Biochemist: The target is the copper chaperone NosL from Flavobacterium, and the binder is a nanobody.
Target sequence: MRVLYRILLFFSFIFSLSCGSDKPQPIKLNIDSCDFCKMTISNPQFSCQIITDKGRCYKFDDLSCLLQYIRNTKIKAVYVSDYLNKNMISANDGFFVKHINFKSPMNGNIACFSNLKESKKYQSKLHTDVLNWKELTQIYKSY
Starting nanobody, our first template: QVQLQESGGGLVQPGGSLRLSCAASGTIFFSWYVGWYRQAPGKERELVASISILGRTNYAESVEGRFTISRDNVKNTLYLQMNSLKPEDTAMYYCRDTDTDSWGQGTQVTVSS

Computed backbone of the complex, before any changes:
Amino acid sequence: MRVLYRILLFFSFIFSLSCGSDKPQPIKLNIDSCDFCKMTISNPQFSCQIITDKGRCYKFDDLSCLLQYIRNTKIKAVYVSDYLNKNMISANDGFFVKHINFKSPMNGNIACFSNLKESKKYQSKLHTDVLNWKELTQIYKSY
Amino acid sequence: QVQLQESGGGLVQPGGSLRLSCAASGTIFFSWYVGWYRQAPGKERELVASISILGRTNYAESVEGRFTISRDNVKNTLYLQMNSLKPEDTAMYYCRDTDTDSWGQGTQVTVSS
């Protein structure tokens, strides 16, 4: 009885400590919906999220949805799936390439790479440009 | 599904000027890389000029200093100002949206006395 009570209190603390973090939150594929377009998030290559100043997480199925959502919103952190390994990375560390061949869920067609060499490979193959997060947001802020 | 339409071609004498326009339709023209290509009879299509969404330009050596590429992202329009035209500039001119790998149908430029 007392051991079970202590185990229950410990689980309660763990749950509370994970709430409102600036760390990336899990995105439940085929369960969670995009907070902009309302479609189910099903492709782990393009899932992304924001963390607000209050620690709330908003989730998206396409970086284009995220970019439209945040146009005038103050945010604490942005996380984007790496196109190749599907791990969440900070957008500030990302290299971004746009091309129709990426076939993102909402046709934003922007892929994120954590590795500059991989982004340059796609830049060369697709005959396009590589943007960092600051450049990308500045462009979409204007439109 | 970007649809591209070139205009502004025509017949011009050597030393003359033309301004080509490429209008995008169907979707918002928000491409990161766009350009003008040309193809003379019996030759391969070649890059003439390109411009990125950040405004970085690139020109073929044969047109540098004579041609100027620009874009208006609000009007979804790409331009090519062609000055000091030469007979070797005679070609079909195409605009291309690299993001979608889309081509226009082309506009003919003929430089002849």
């Amino acid at each position: 009885m007392r051991v079970l009570y202590r185990i229950l209190l410990f689980f309660s603390f763990i749950f509370s400590l994970s709430c409102g973090s600036d760390k990336p939150q899990p995105i439940k594929l085929n369960i969670d919906s995009c907070d902009f377009c309302k479609m189910t998030i099903s492709n782990p290559q393009f899932s992304c999220q924001i963390i607000t100043d209050k620690g709330r997480c908003y989730k998206f199925d396409d970086l284009s949805c995220l970019l439209q959502y945040i146009r005038n919103t103050k945010i604490k952190a942005v996380y984007v799936s790496d196109y190749l390994n599907k791990n969440m990375i900070s957008a500030n560390d990302g290299f971004f390439v746009k091309h129709i061949n990426f076939k993102s869920p909402m046709n934003g067609n922007i892929a994120c790479f954590s590795n500059l060499k991989e982004s340059k490979k796609y830049q060369s193959k697709l005959h396009t440009d590589v943007l960092n997060w600051k450049e990308l947001t500045q462009i979409y802020k204007s439109y | 599904q970007v649809q591209l339409q070139e205009s502004g071609g025509g017949l011009v004498q050597p030393g003359g000027s033309l301004r080509l326009s490429c209008a995008a339709s169907g979707t918002i023209f928000f491409s990161w890389y766009v350009g003008w290509y040309r193809q003379a009879p019996g030759k391969e299509r070649e890059l003439v000029a390109s411009i990125s969404i950040l405004g970085r330009t690139n020109y073929a050596e044969s047109v540098e200093g004579r041609f100027t590429i620009s874009r208006d992202n609000v009007k979804n329009t790409l331009y090519l100002q062609m000055n000091s035209l030469k007979p070797e500039d005679t070609a079909m001119y195409y605009c291309r949206d690299t993001d979608t790998d889309s081509w226009g149908q082309g506009t003919q430029v003929t430089v002849s006395s």
The structures are computed, and the effect of each sequence change is inferred from how well a structure prediction model rates the interface, not from a measurement. The first mutant carries three replacements: Tyr33Glu in the first binding loop (CDR1), and Ser52Glu and Ile53Val in the second (CDR2). Is it predicted to retain, exceed or fall short of the template's binding?

Structural biologist: It is predicted to fall far short, so the template stays as it is. In the template, Tyr33 packs on His127 and Thr128 of the target, Ser52 sits at the edge of the target's Asp129, and Ile53 packs on the target's Ile139. The mutant has no pose the model trusts, so there are no new contacts to read. Two added negative charges close to Asp129 probably repel it, though the three replacements can't be separated.

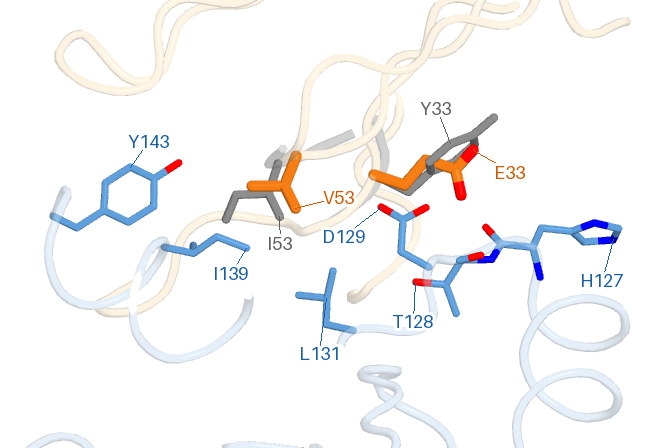
Close-up of Tyr33Glu and Ile53Val, with the old side chains gray, the new ones orange and the target's residues blue, among them His127, Thr128, Asp129 and Ile139. Dashes in these pictures mark polar contacts in a single prediction; the text goes by what most predictions agree on, which may be fewer bonds.

Biochemist: Next, Thr98Ser alone, in the third loop (CDR3). Affinity-enhancing, affinity-reducing or affinity-neutral?

Structural biologist: Affinity-enhancing, by a large predicted margin, so Ser98 joins the template. Thr98 offers only a hydrogen bond from its backbone to the target's His99. Ser98 keeps that bond, and its side chain also hydrogen-bonds to the target's Thr128 and packs against it. Nearby, the binder's Arg96 now reaches the backbone of the target's Leu126 and His127, and Tyr33 touches Asp129. Phe30 gives up contacts with Lys98, Ile139 and Tyr140 in exchange. The likely reason is that serine, one methyl smaller, lets the hydroxyl approach Thr128 more closely.

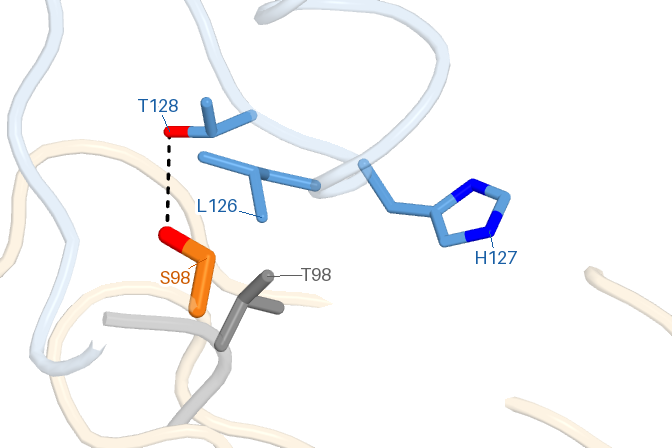
Close-up of Thr98Ser beside the target's Leu126, His127 and Thr128.

Biochemist: On that template, take Tyr33Ser with two CDR2 replacements, Leu54Arg and Arg56Lys. Is the mutant expected to be better, worse or the same?

Structural biologist: Much worse, by prediction; the template is unchanged. Ser33 keeps only a faint touch on His127, where Tyr33 covers His127, Thr128 and Asp129. Leu54 packs on the target's Leu131, Glu135 and Ile139; Arg54 gains a salt bridge with Glu135 but loses Ile139. Arg56 has salt bridges with Asp129 and Glu135, while Lys56 finds no steady partner. The whole pose shifts, and the binder's Trp32 leaves the target's Ile110. One new salt bridge probably doesn't repay so much lost packing, but no single replacement can be blamed.

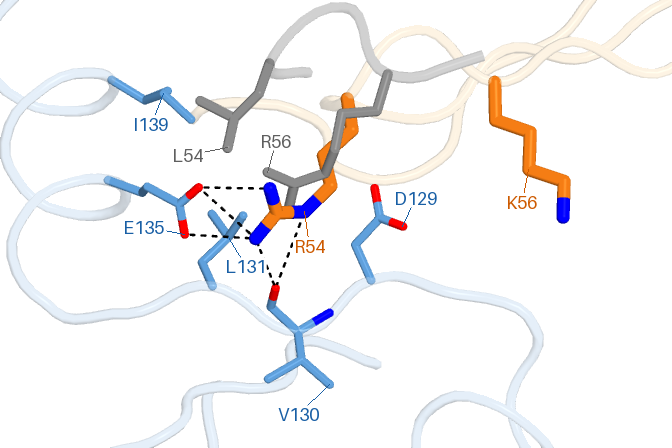
Close-up of Leu54Arg and Arg56Lys near the target's Asp129, Val130, Leu131, Glu135 and Ile139.

Biochemist: What do Tyr33Thr, Arg56Leu and Ser98Gly together do to predicted binding?

Structural biologist: They weaken it, though the predicted drop is not among the largest, and none is kept. Thr33 does find hydrogen bonds, to the target's Thr128 and Asp129, but it no longer packs on His127. Leu56 can't form the salt bridges of Arg56 and makes no steady contact. Gly98 has no side chain to offer Thr128 and only grazes His99, while the binder's Asp101 loses its packing on His99. The loss of charged and polar partners plausibly outweighs what Thr33 adds, with the shares unknown.

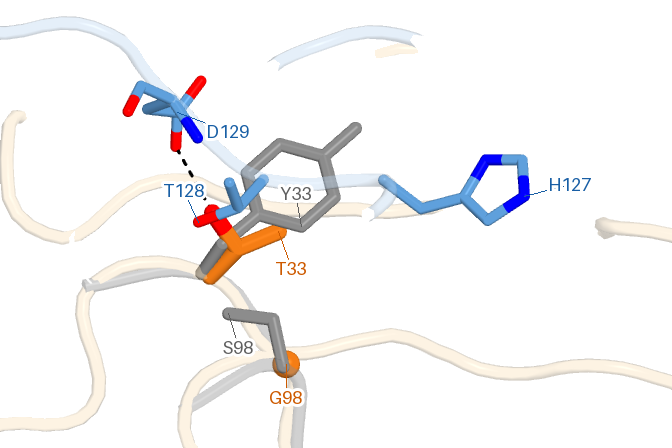
Close-up of Tyr33Thr and Ser98Gly with the target's His127, Thr128 and Asp129.

Biochemist: Ser98Asp, on its own. Is it a predicted improvement over the template?

Structural biologist: No, it's a large step backward in the prediction, and Ser98 stays. The backbone at position 98 still hydrogen-bonds to the target's His99, but the side chain's contacts with Thr128 are gone. Arg96 also lets go of the backbone of Leu126 and His127, and Tyr33 loses Asp129. As this is a single replacement, the loss belongs to it: a bulkier, negatively charged side chain seems a poor stand-in for a small neutral hydroxyl here.

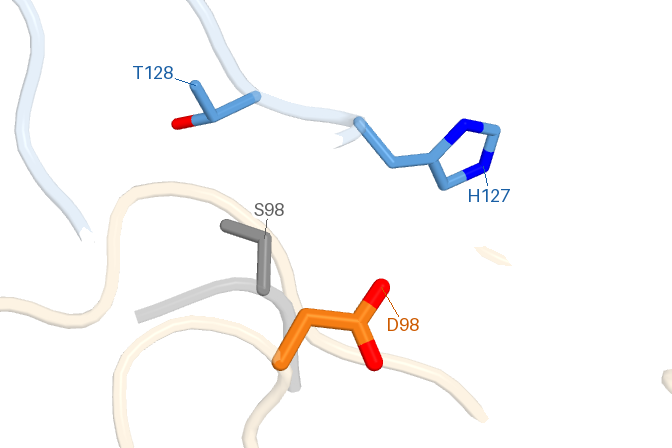
Close-up of Ser98Asp with the target's His127 and Thr128.

Biochemist: Now three aromatic side chains: Tyr33Phe, Leu54Tyr and Arg56Tyr. Are they tolerated without loss of predicted affinity?

Structural biologist: No, much of the predicted affinity is lost, and the template stands. Phe33 packs only on Thr128, without Tyr33's contacts to His127 and Asp129. Tyr54 is well placed on paper: it hydrogen-bonds to the backbone of the target's Glu135 and packs on Glu135, Gln138 and Ile139, though no longer on Leu131. Tyr56 has no steady contact, so the salt bridges of Arg56 disappear. Ser52 also loses Asp129. Exchanging a positive charge for a neutral ring beside acidic residues is a likely part of the cost.

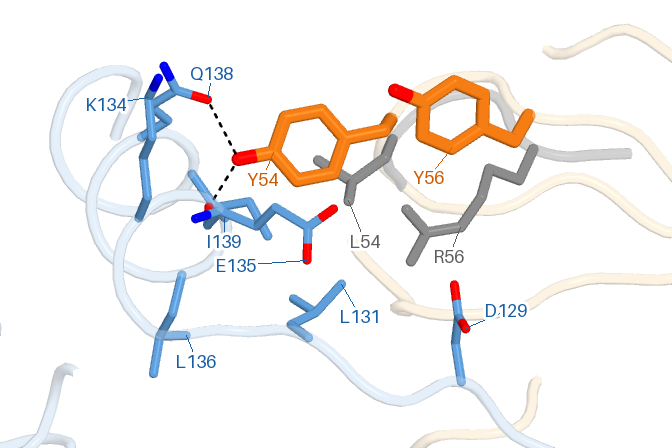
Close-up of Leu54Tyr and Arg56Tyr around the target's Asp129, Glu135, Gln138 and Ile139.

Biochemist: Phe30Ile in CDR1 comes with Ser98Arg. Does this mutant retain, exceed or fall short of the template's predicted binding?

Structural biologist: It falls short in the prediction, and neither replacement is kept. Position 30 actually looks busier: Phe30 packs only on the target's Tyr143, while Ile30 packs on Ile139, Tyr140 and Tyr143, and its backbone hydrogen-bonds to Lys98. Arg98 gives up Thr128 for the backbone of Leu126 and His127. The pose shifts, however, and Trp32 loses Ile110 while Tyr33 loses Thr128 and Asp129. A long, charged side chain probably can't sit where serine does without moving its neighbours.

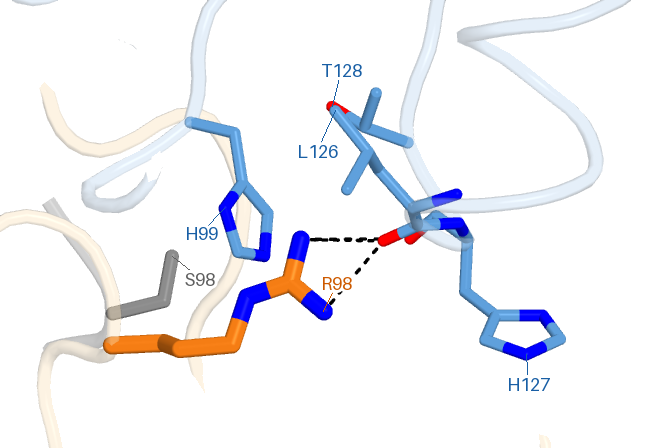
Close-up of Ser98Arg, the old binder laid onto the new pose, with the target's His99, Leu126, His127 and Thr128.

Biochemist: Tyr33Val with Asp99Asn, the latter in CDR3. How would you categorise the pair?

Structural biologist: Affinity-enhancing, by prediction, so Val33 and Asn99 both enter the template. The contacts don't explain why. Val33 packs on the target's Thr128 and Asp129 but gives up His127. Asp99 has a salt bridge with the target's Lys98; Asn99 loses it, keeping the packing on Lys98 and the backbone-to-backbone hydrogen bond with Ile100. Ser52 and Arg56 each lose contacts too. The gain belongs to the pair, since neither replacement is seen alone.

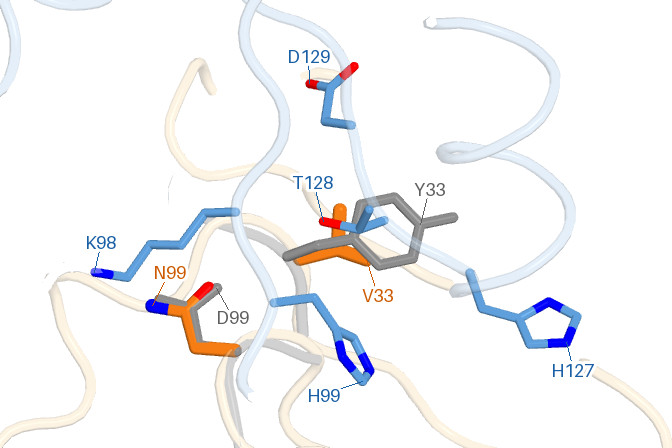
Close-up of Tyr33Val and Asp99Asn with the target's Lys98, His99, His127, Thr128 and Asp129.

Biochemist: From this new template, Trp32Tyr and Val33Leu in CDR1, plus Ser52Met. Better, worse or the same, as predicted?

Structural biologist: Far worse in the prediction, and nothing carries over. Trp32 is the most heavily buried contact in the template, packing on the target's Phe96, Val97, Lys98, Ile110, Leu131 and Leu136. The model settles on no reliable pose for the mutant, so its contacts can't be compared. Tyrosine is smaller and more polar than tryptophan, which probably suits that greasy pocket less well, but Leu33 and Met52 may share the blame.

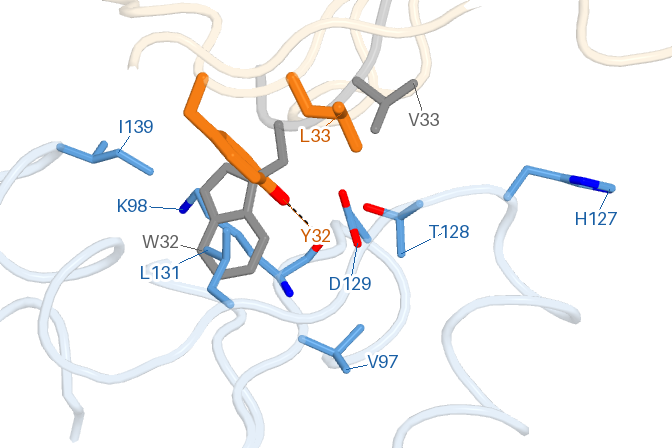
Close-up of Trp32Tyr and Val33Leu with the target's Val97, Lys98, Thr128, Asp129 and Leu131.

Biochemist: What does Phe29Thr, a single CDR1 replacement, do to predicted binding?

Structural biologist: It weakens it greatly, according to the model, so Phe29 stays. That is surprising from the contacts, because Phe29 only skims the target's Tyr143, and Thr29 simply touches nothing steadily. The changes appear elsewhere: Arg96 loses the backbone of Leu126 and His127, and Ser98 swaps its hydrogen bond to Thr128 for a backbone one to His99. How position 29 causes this the contacts don't show.

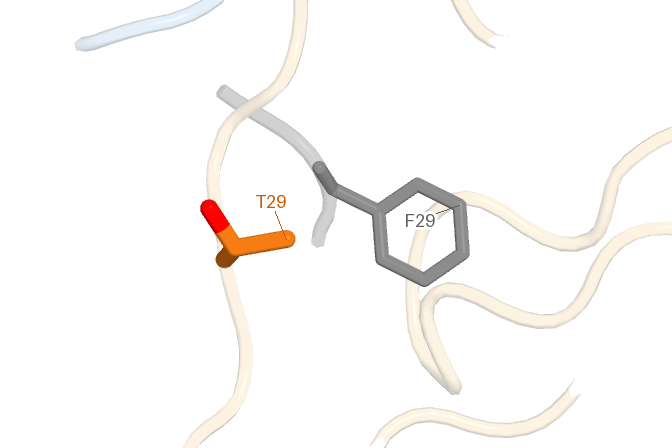
Close-up of Phe29Thr, the old binder laid onto the new pose, with no target residue close enough to be drawn.

Biochemist: Ile53Leu together with Ser98Gln. Is that a predicted improvement?

Structural biologist: No, it's a big step backward as modelled, and the template holds. Leu53 still packs on the target's Ile139, and its backbone gains a hydrogen bond to Asp129. Gln98 turns from Thr128 to His99, hydrogen-bonding and packing there. The pose shifts, costing Trp32 its contact with Ile110, Val33 its contact with Asp129 and Leu54 its contact with Glu135. Glutamine's greater length is a plausible cause, though Leu53 can't be cleared.

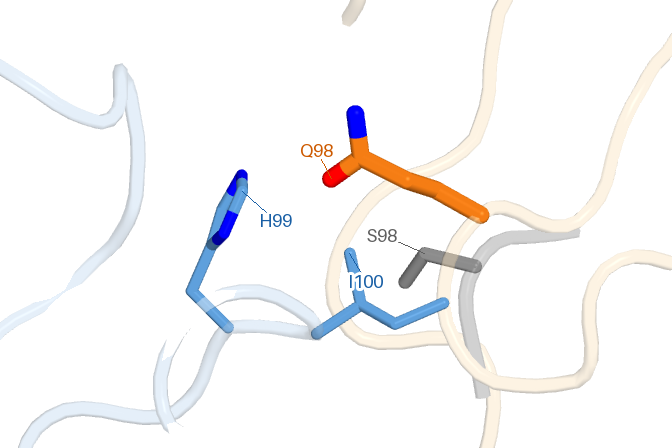
Close-up of Ser98Gln, the old binder laid onto the new pose, with the target's His99 and Ile100.

Biochemist: Phe30Leu by itself. Is it tolerated without loss of predicted affinity?

Structural biologist: Yes, tolerated, with predicted affinity about unchanged; the template keeps Phe30. Both side chains pack on the target's Tyr143 and nothing else. Leucine is also greasy, which probably suffices for this contact at the rim.

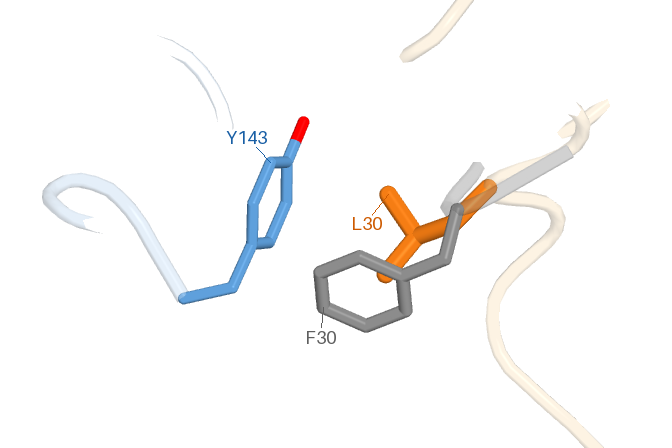
Close-up of Phe30Leu against the target's Tyr143.

Biochemist: Val33Ser with Asn99Asp, which restores the original acid at 99. Does it retain, exceed or fall short of the template's predicted binding?

Structural biologist: It falls far short in the prediction, and Val33 and Asn99 remain. Ser33 hydrogen-bonds to the backbone of the target's His127 and still packs on Thr128, but drops Asp129. Asp99 keeps its backbone bond with Ile100, yet loses the packing on Lys98, and the old salt bridge doesn't return. Ser52 regains Asp129, to little avail. Losing valine's greasy surface may matter, but the two replacements aren't separated.

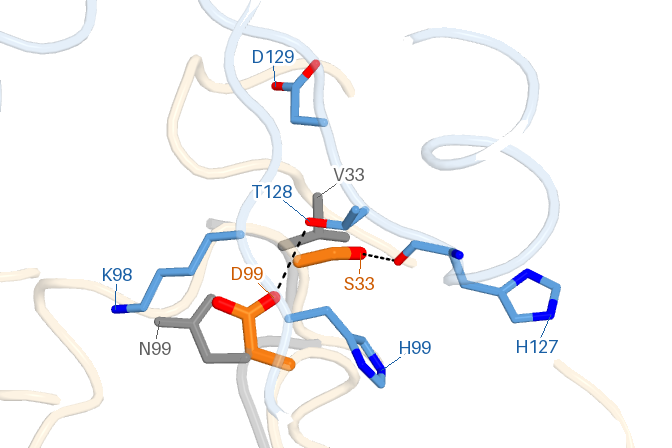
Close-up of Val33Ser and Asn99Asp with the target's Lys98, His99, His127, Thr128 and Asp129.

Biochemist: Three in CDR3: Ser98Asp again, with Thr100Ile and Asp101Ser. Which category?

Structural biologist: Affinity-reducing, and strongly so by prediction; none is adopted. Asp98 only brushes the target's residues, without serine's hydrogen bond to Thr128. Ile100 has no steady contact, and Ser101 loses the packing that Asp101 has on His99. The pose shifts, and Arg96 again loses the backbone of Leu126 and His127. The added charge at 98 probably contributes, as Ser98Asp alone is also predicted to be very costly on the earlier template.

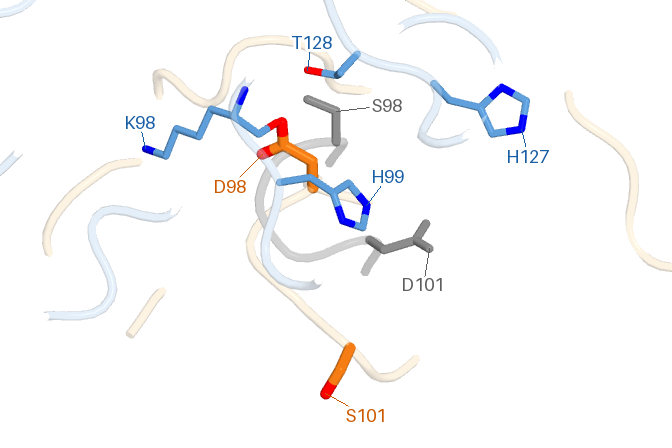
Close-up of Ser98Asp and Asp101Ser with the target's Lys98, His99, His127 and Thr128.

Biochemist: Phe29Thr and Phe30Leu return, now joined by Ser52Lys. Is this mutant predicted to be better, worse or the same?

Structural biologist: Better, in the prediction, and all three replacements enter the template. Ser52 hardly meets the target's Asp129; Lys52 packs on it and forms a salt bridge. Thr29 now packs on Tyr143, Leu30 on Tyr140 and Tyr143, and Trp32 gains a hydrogen bond to Tyr140. In return, Arg56 loses its salt bridges with Asp129 and Glu135, and Leu54 loses Leu131. Opposite charges make Lys52 the likeliest source of the gain, since Phe30Leu alone is neutral and Phe29Thr alone is harmful, but Lys52 is never seen by itself.

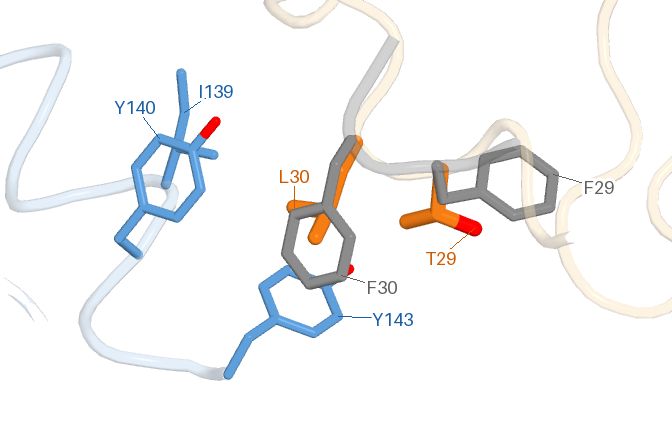
Close-up of Phe29Thr and Phe30Leu with the target's Ile139, Tyr140 and Tyr143.

Biochemist: So which design is the overall best?

Structural biologist: This last one, predicted to bind far better than the starting nanobody.
Final sequence: QVQLQESGGGLVQPGGSLRLSCAASGTITLSWVVGWYRQAPGKERELVASIKILGRTNYAESVEGRFTISRDNVKNTLYLQMNSLKPEDTAMYYCRDSNTDSWGQGTQVTVSS

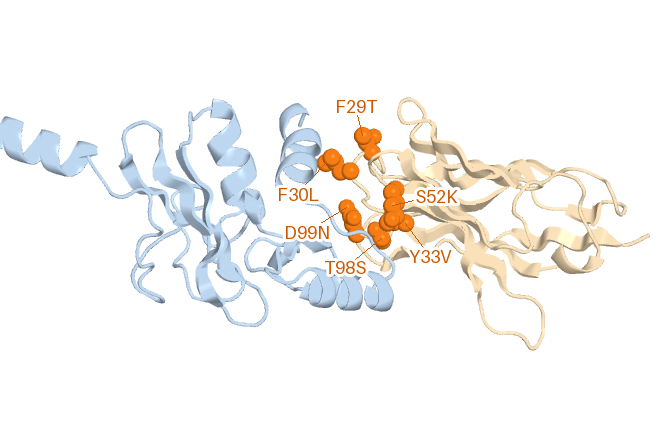
The whole final complex, target pale blue and binder pale orange, with the side chains that differ from the start as orange spheres.

Biochemist: What, then, does this target want from a binder?

Structural biologist: The predictions favor a large aromatic at position 32, filling the greasy pocket of Phe96, Val97, Ile110, Leu131 and Leu136; its one replacement comes in a mutant that fails outright, though with company. Position 98 has the clearest lesson: a small hydroxyl, serine over threonine, beside Thr128. Aspartate there is costly alone, and glycine, arginine and glutamine all appear in losing mutants.

At 33, valine is favored, but only as a partner of Asn99; Asn99 itself shows that a salt bridge with Lys98 isn't essential. Greasy side chains at 53 and 54 suit Ile139, and every mutant altering them loses, always with other changes present. Position 52 favors a positive charge facing Asp129, and the failed mutant with glutamate at 33 and 52 hints that acids there are best avoided.

Arg56 is less clear: mutants replacing it lose, yet the best design manages without its salt bridges. Position 30 accepts phenylalanine or leucine, whereas threonine at 29 is favored only in the company of Leu30 and Lys52. Finally, Arg96 is worth protecting, because its hold on the backbone of Leu126 and His127 is present in the best design and lost in several poor ones.